The target is a DprA winged helix domain-containing protein from Oceanospirillales.

Target sequence: MPHPILELLSEERAMSGPELLVHFPRIQRPAIERDLEQLIALGRVIHCREQTQGVTISTFRLPEGSRRQRSIFDLC

Starting nanobody, numbered sequentially like the target: EVQLVESGGGLVQAGGSLRLSCAASGFTISTYSAYWYRQAPGKEREWVAAISSDGVTNYADSVKGRFTISRDNSKNTVYLQMNSLKPEDTAVYYCNVNRLSLWGTSDDYWGQGTQVTVSS

Modelled complex:
């Protein structure tokens, strides 16, 4: 099943959690959070933790198409 | 106090096996994803294996078929079974657990690491 999360994300620009969730109806949002967890574990989505003014914010992007072994957890 | 503590590392000959444990205290890991990373001297930390809160697993290509990640929520512990060990598996192995929250603060905890040394 092609997942809509993968269609929204890009390799170059990380998207915040709230920015991602506004693309889905409220009733779907708990399932989207669960699916995102699975996509991160599978290495299909990179979970970035960015420091902004003393606050750590989670953002999400697609892994690069590199042939290097992919990291499913990067500091973006 | 919140802690993750890795154990089970040591010295082993090539072809041997080790089982690493990552025990959590001060919180319950059942809703967390868990990850193993490793770092050899002079190299960047690399991801090894992942397991989601509901049991979906994934592995780095270099360890597929040799390593198995698992979890036992009743023991609040994550495991890495390492078989057919090679000298290139020599590294400090780190446990990481993460609970994703898109509307709030995500929890992210790391252990101190356990040394694995594989002699030829």

All structures and binding outcomes here are computer predictions rather than measurements.

## Candidate 1

The starting nanobody is the first reference, the design to beat. Its Ser52, in CDR2, rests on target Glu37. Its Leu102, in CDR3, packs against target Gly17, Leu21, Glu33, Leu36 and Phe60. Does a variant with Ser52→Arg and Leu102→Tyr hold the target more tightly?

Seemingly not; its predicted grip loosens, and no reliable binding pose emerges. Either larger side chain could crowd the interface.

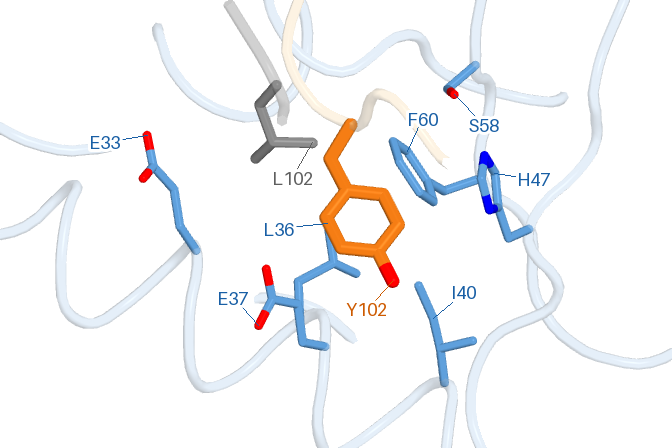
Leu102→Tyr near target Glu33, Leu36 and Phe60, with the old side chain gray, the new one orange and target residues blue. The close-ups each come from a single predicted structure, whose polar contacts are dashed; the text counts only contacts that most of the models share.

## Candidate 2

Asp108, in the binder's CDR3, forms a salt bridge with target Arg49. Does Asp108→Ser improve binding?

Yes, an improvement is predicted, and this becomes the reference. Serine only grazes Arg49, while binder Ser33 loses its hydrogen bond to target Glu37. The salt bridge appears dispensable, but the contacts do not explain the gain.

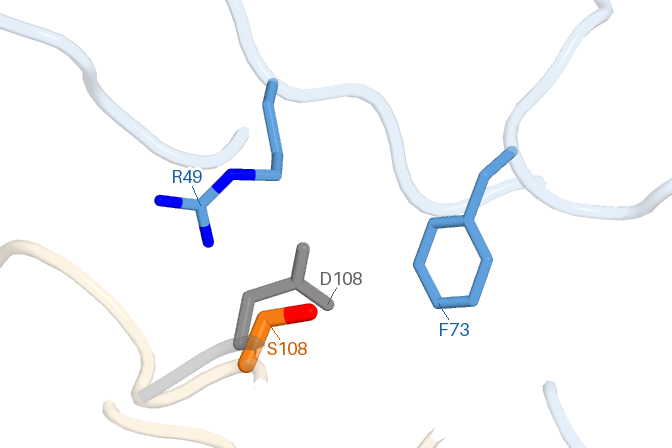
Asp108→Ser with target Arg49 and Phe73.

## Candidate 3

Binder Leu102 occupies its largely nonpolar patch, while Thr105 brushes target Thr56. How would Leu102→Ile with Thr105→Leu change engagement with the target?

Predicted engagement weakens, and the model cannot place the binder with confidence. Isoleucine branches closer to the backbone than leucine and may fit the patch poorly, though Leu105 could also be responsible.

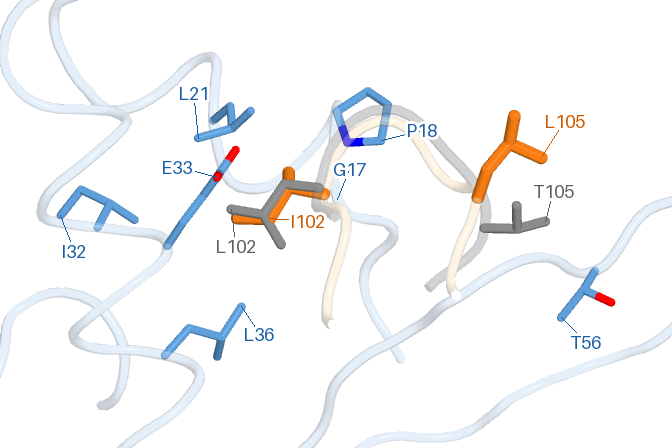
Leu102→Ile and Thr105→Leu near target Leu21, Leu36 and Thr56.

## Candidate 4

Binder Asn96, at the base of CDR3, lightly touches target Phe73. Does Asn96→Pro, together with Leu102→Arg in the nonpolar patch, strengthen the hold?

No, predicted binding gets much weaker, with no dependable pose. Proline could distort the base of the loop, and arginine would bring a charge among hydrophobic side chains. Either might suffice.

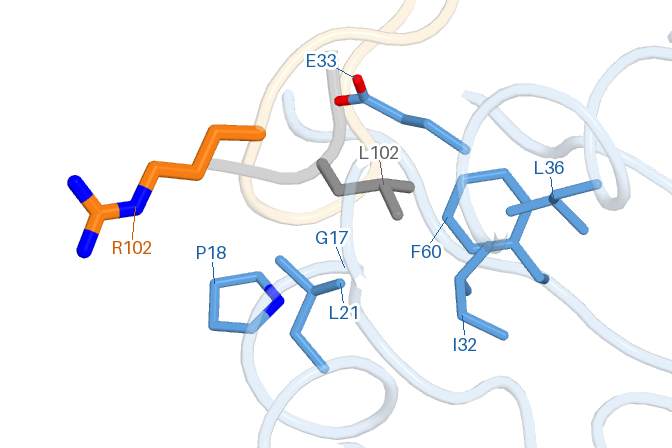
Leu102→Arg, laid onto the earlier design's pose, near target Leu21, Leu36 and Phe60.

## Candidate 5

Leu100, in the binder's CDR3, lies against target Leu36, Ile40 and Phe60. How would Leu100→Ile change the interaction?

It likely wouldn't, by this prediction, and the reference stays. Isoleucine keeps Phe60 and exchanges the other partners for Glu37, while binder Tyr35 loses touch with target Ile72. The site seems to accept either hydrophobic shape.

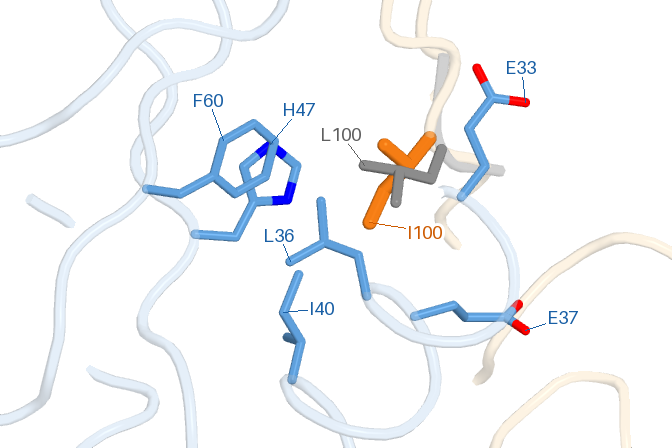
Leu100→Ile among target Leu36, Glu37, Ile40 and Phe60.

## Candidate 6

Val56, in the binder's CDR2, sits on Gln38 and Leu42 of a target helix. Does the Val56→Tyr variant hold on more tightly?

Seemingly not; its modelled grip loosens greatly, and its pose is uncertain. The ring may be hard to accommodate with the rest of the binder as it stands, but there are no reliable contacts to show why.

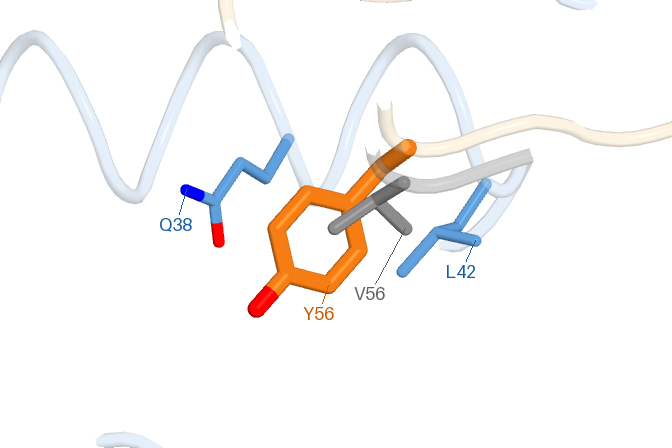
Val56→Tyr beside target Gln38 and Leu42.

## Candidate 7

In the reference, Ser52 contacts target Gln38, and Val56 contacts Gln38 and Leu42. Binder Arg99 has no steady partner, and Ser101 skims target Glu33. Is the combination of Ser52→Thr, Val56→Tyr, Arg99→Asn and Ser101→Ala an improvement?

Yes, it is predicted to bind better and becomes the reference. Thr52 packs on both Glu37 and Gln38, Tyr56 keeps valine's partners, and Asn99 and Ala101 make only glancing contact. Binder Ser33 regains its bond to Glu37, and Ser106 pairs backbones with target Thr56, although binder Asp54 and Asn58 lose hydrogen bonds.

No single substitution can take the credit. Since Tyr56 fared badly alone, its effect appears to depend on the accompanying changes.

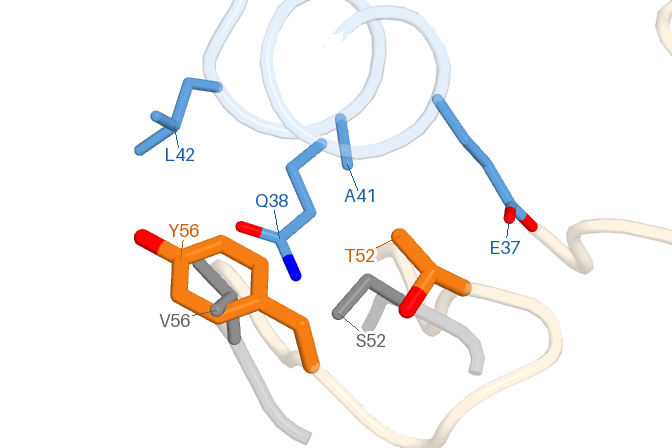
Ser52→Thr and Val56→Tyr against target Glu37, Gln38, Ala41 and Leu42.

## Candidate 8

Binder Tyr35, in CDR1, packs against target Phe73. Binder Ser106 lies along the target's strands, touching Arg49 and hydrogen bonding to Ser58 and the Thr56 backbone. How would Tyr35→Asp with Ser106→Asp change engagement?

Computed engagement weakens sharply, leaving no trustworthy pose. Losing the aromatic contact could be costly, as could burying either carboxylate, even with Arg49 nearby.

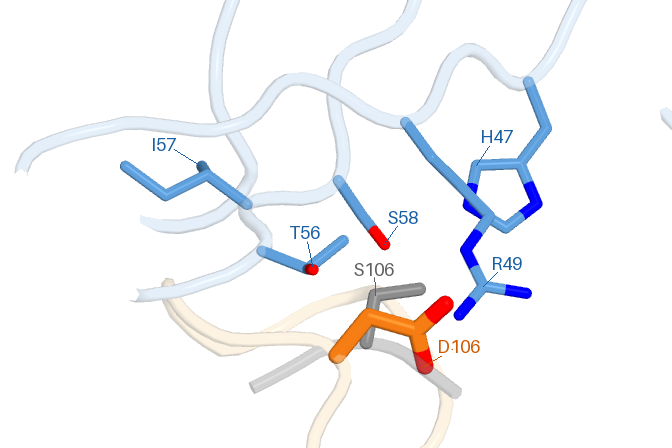
Ser106→Asp near target Arg49, Thr56 and Ser58.

## Candidate 9

Binder Tyr56 covers target Gln38 and Leu42. Does Tyr56→Arg strengthen the hold?

No, predicted binding gets weaker. Arginine forms a salt bridge with target Glu37 and hydrogen bonds to Gln38 and the Arg34 backbone. However, it leaves Leu42 and approaches Arg34's positive charge, while binder Thr52 loses contact with Gln38. The lost packing and the repulsion probably outweigh the new polar bonds.

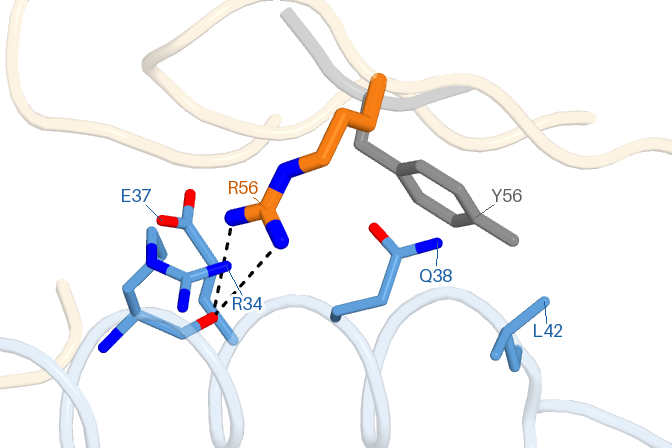
Tyr56→Arg among target Arg34, Glu37, Gln38 and Leu42.

## Candidate 10

Binder Ser33, in CDR1, hydrogen bonds to target Glu37, and Leu102 contacts target Gly17, Leu21, Glu33 and Phe60. How would Ser33→Tyr with Leu102→Lys change the interaction?

It would weaken it greatly, according to the model, which finds no convincing pose. Tyrosine may not fit where serine does, and lysine's charge suits a nonpolar patch poorly. Every replacement of Leu102 so far has fared worse, though always alongside another substitution.

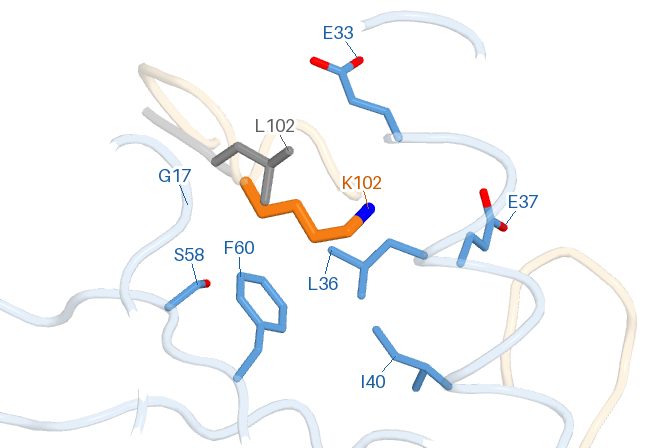
Leu102→Lys near target Gly17, Glu33, Leu36 and Phe60.

## Candidate 11

Ser53, in the binder's CDR2, hydrogen bonds to target Glu37 through both side chain and backbone. Binder Tyr59 makes no lasting contact. Does a variant with Ser53→Arg and Tyr59→His hold on more tightly?

Seemingly yes; its predicted grip tightens, making it the reference. Arg53 keeps the backbone bond and forms salt bridges with Glu33 and Glu37, neighbors on one face of the target helix. Binder Asp54 also no longer sits close to Glu37's like charge. His59 stays out of contact, so charge pairing is the likelier explanation, although it is not tested alone.

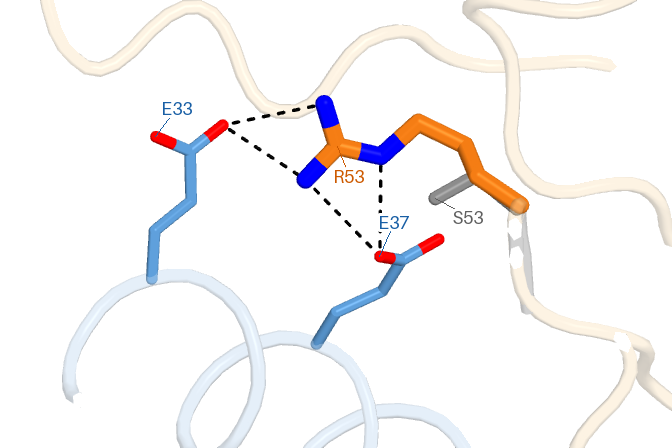
Ser53→Arg with target Glu33 and Glu37.

## Candidate 12

Binder Thr52 nestles against target Glu37 and Gln38. Does Thr52→Val improve binding?

No, a large regression is predicted, and the pose becomes unreliable. Valine has nearly threonine's shape but a methyl in place of its hydroxyl. That hydroxyl, which the original serine also carries, may suit these polar neighbors or support the CDR2 loop.

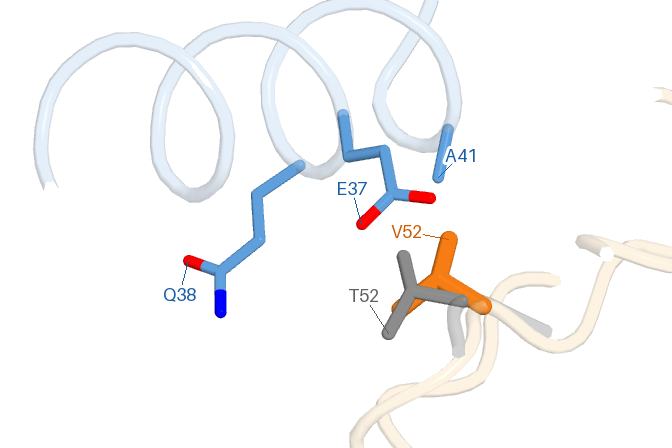
Thr52→Val beside target Glu37, Gln38 and Ala41.

## Candidate 13

Binder Arg53 bridges target Glu33 and Glu37, and Tyr56 lies on Gln38 and Leu42. Binder Asn98 grazes target His47 and Arg49, and Ser108 now rests on Arg49. How would Arg53→Ser, Tyr56→Val, Asn98→Asp and Ser108→Asp together change engagement?

Predicted engagement falls steeply, with no credible pose. All but Asp98 restore starting residues, undoing parts of earlier gains. Losing the Arg53 salt bridges is a plausible cause, but the effects cannot be separated.

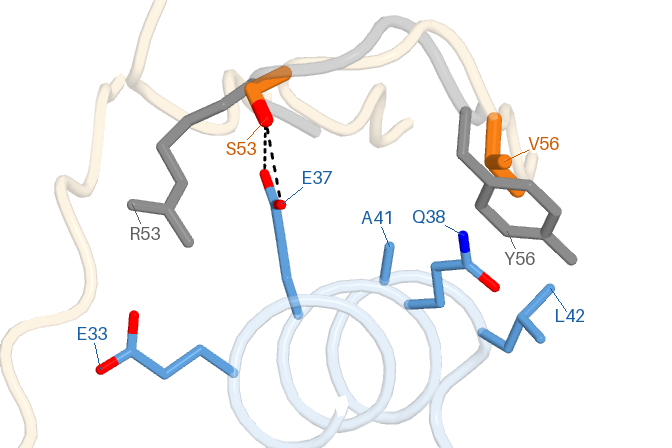
Arg53→Ser and Tyr56→Val along target Glu33, Glu37, Gln38 and Leu42.

## Candidate 14

Binder Tyr35 leans on target Phe73, while Gly104 just reaches target Thr56 and Ile57. Does Tyr35→Thr with Gly104→Arg strengthen the hold?

No, modelled binding gets much weaker. Thr35 makes only faint contact with Phe73, and Arg104 finds no steady partner. Amid other shifts, binder Ala50 leaves target Ala41, and Leu100 loses its backbone bond to target Ser58. The missing ring or the loss of glycine's flexibility could be responsible.

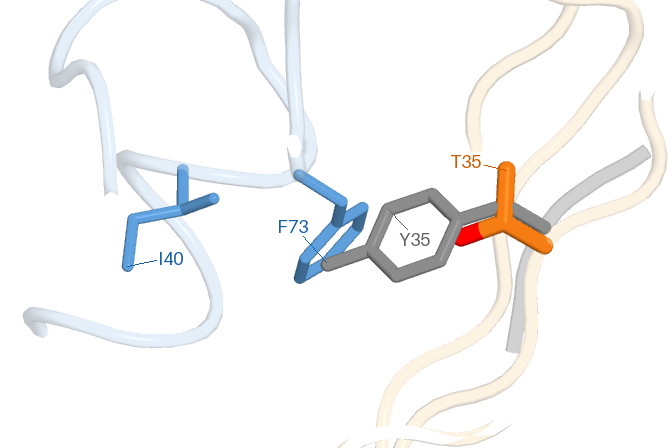
Tyr35→Thr near target Ile40 and Phe73.

## Candidate 15

Asn98, in the binder's CDR3, makes only light contact with target His47 and Arg49. How would Asn98→Arg change the interaction?

It would strengthen it, the model predicts, and this becomes the reference. Arginine packs against target His47 and Leu75 and hydrogen bonds to the Phe73 backbone. Binder Ser106 also gains hydrogen bonds to Arg49. The longer side chain probably helps by reaching the target's C-terminal loop.

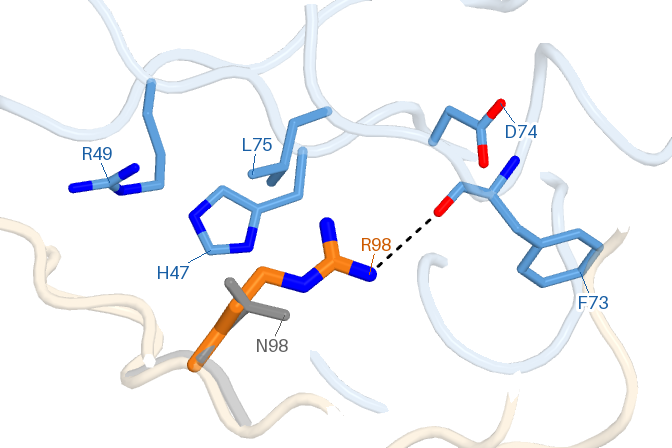
Asn98→Arg among target His47, Arg49, Phe73 and Leu75.

## Candidate 16

Binder Tyr56 now contacts target Gln38, Ala41 and Leu42. Binder Ser106 hydrogen bonds to target Arg49, Ser58 and the Thr56 backbone, and touches Ile57. Does a variant with Tyr56→Phe and Ser106→Met hold on more tightly?

Seemingly yes; a firmer grip is predicted, and it becomes the reference. Phe56 keeps tyrosine's partners, suggesting that the hydroxyl is unnecessary. Met106 gives up the bonds to Arg49 and Ser58 but keeps the backbone pairing, and packs on Arg49, Thr56, Ile57 and now Leu75. Added nonpolar contact may explain the gain, though neither substitution is tested alone.

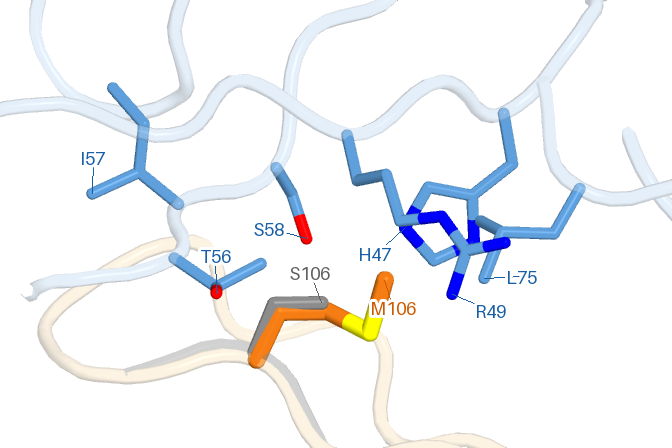
Ser106→Met against target Arg49, Thr56, Ile57 and Leu75.

## Candidate 17

Trp103, in the binder's CDR3, rests on target Pro18 and Leu21. Does Trp103→Leu improve binding?

No; predicted binding is neither better nor worse, so tryptophan stays. Leucine reaches the same partners, suggesting that a smaller hydrophobic side chain is enough.

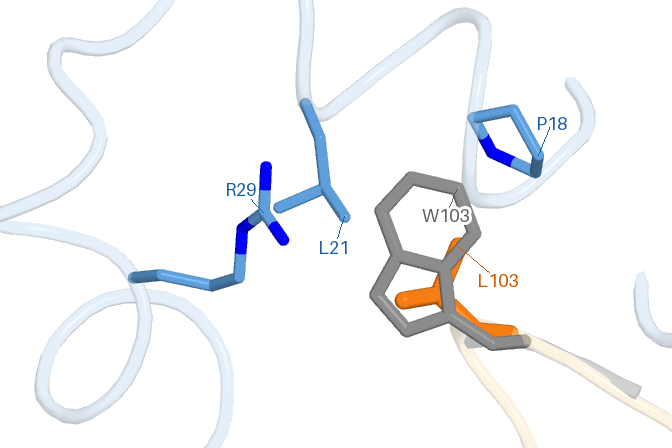
Trp103→Leu near target Pro18, Leu21 and Arg29.

## What the predictions favor

Candidate 16 is the best design overall, with a confidently modelled interface and far better predicted binding than the start. It carries Ser52→Thr, Ser53→Arg, Val56→Phe, Tyr59→His, Asn98→Arg, Arg99→Asn, Ser101→Ala, Ser106→Met and Asp108→Ser.

Final sequence: EVQLVESGGGLVQAGGSLRLSCAASGFTISTYSAYWYRQAPGKEREWVAAITRDGFTNHADSVKGRFTISRDNSKNTVYLQMNSLKPEDTAVYYCNVRNLALWGTMDSYWGQGTQVTVSS

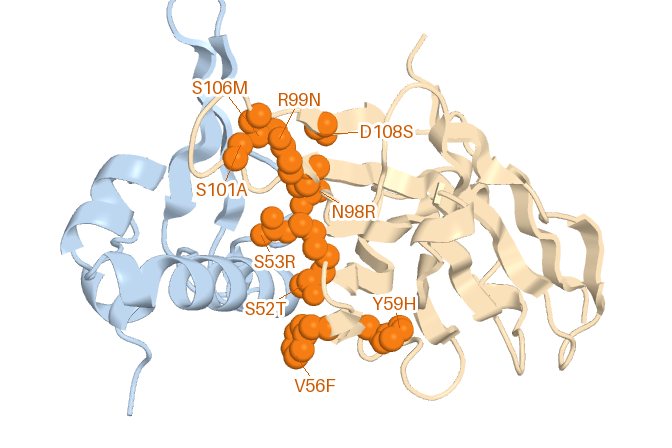
The final complex, with the target pale blue, the binder pale orange and side chains that differ from the start as orange spheres.

Along the target helix from Glu33 to Leu42, the predictions favor small hydroxyl-bearing residues at binder positions 33 and 52, and arginine at 53 to pair with both glutamates. Position 56 suits a nonpolar side chain over Leu42, with a ring succeeding only alongside other changes.

The target's patch of Pro18, Leu21, Leu36 and Phe60 calls for hydrophobic CDR3 residues: leucine or isoleucine at 100, leucine at 102, and tryptophan or leucine at 103. Toward the strands and C-terminal loop, the favored design has Arg98 reaching target Phe73 and Leu75, and Met106 packing nearby while pairing backbones with target Thr56. Framework Tyr37 and Trp47 also contact Phe73, and Glu44 and Arg45 form salt bridges with target Arg70 and Asp74.

The predictions argue against valine at binder position 52, arginine at 56 and adding acidic residues to pair with target Arg49. They also discourage replacing binder Tyr35 or Leu102. The warnings about added acids, Tyr35 and Leu102 are less certain, since they rest largely on combined substitutions.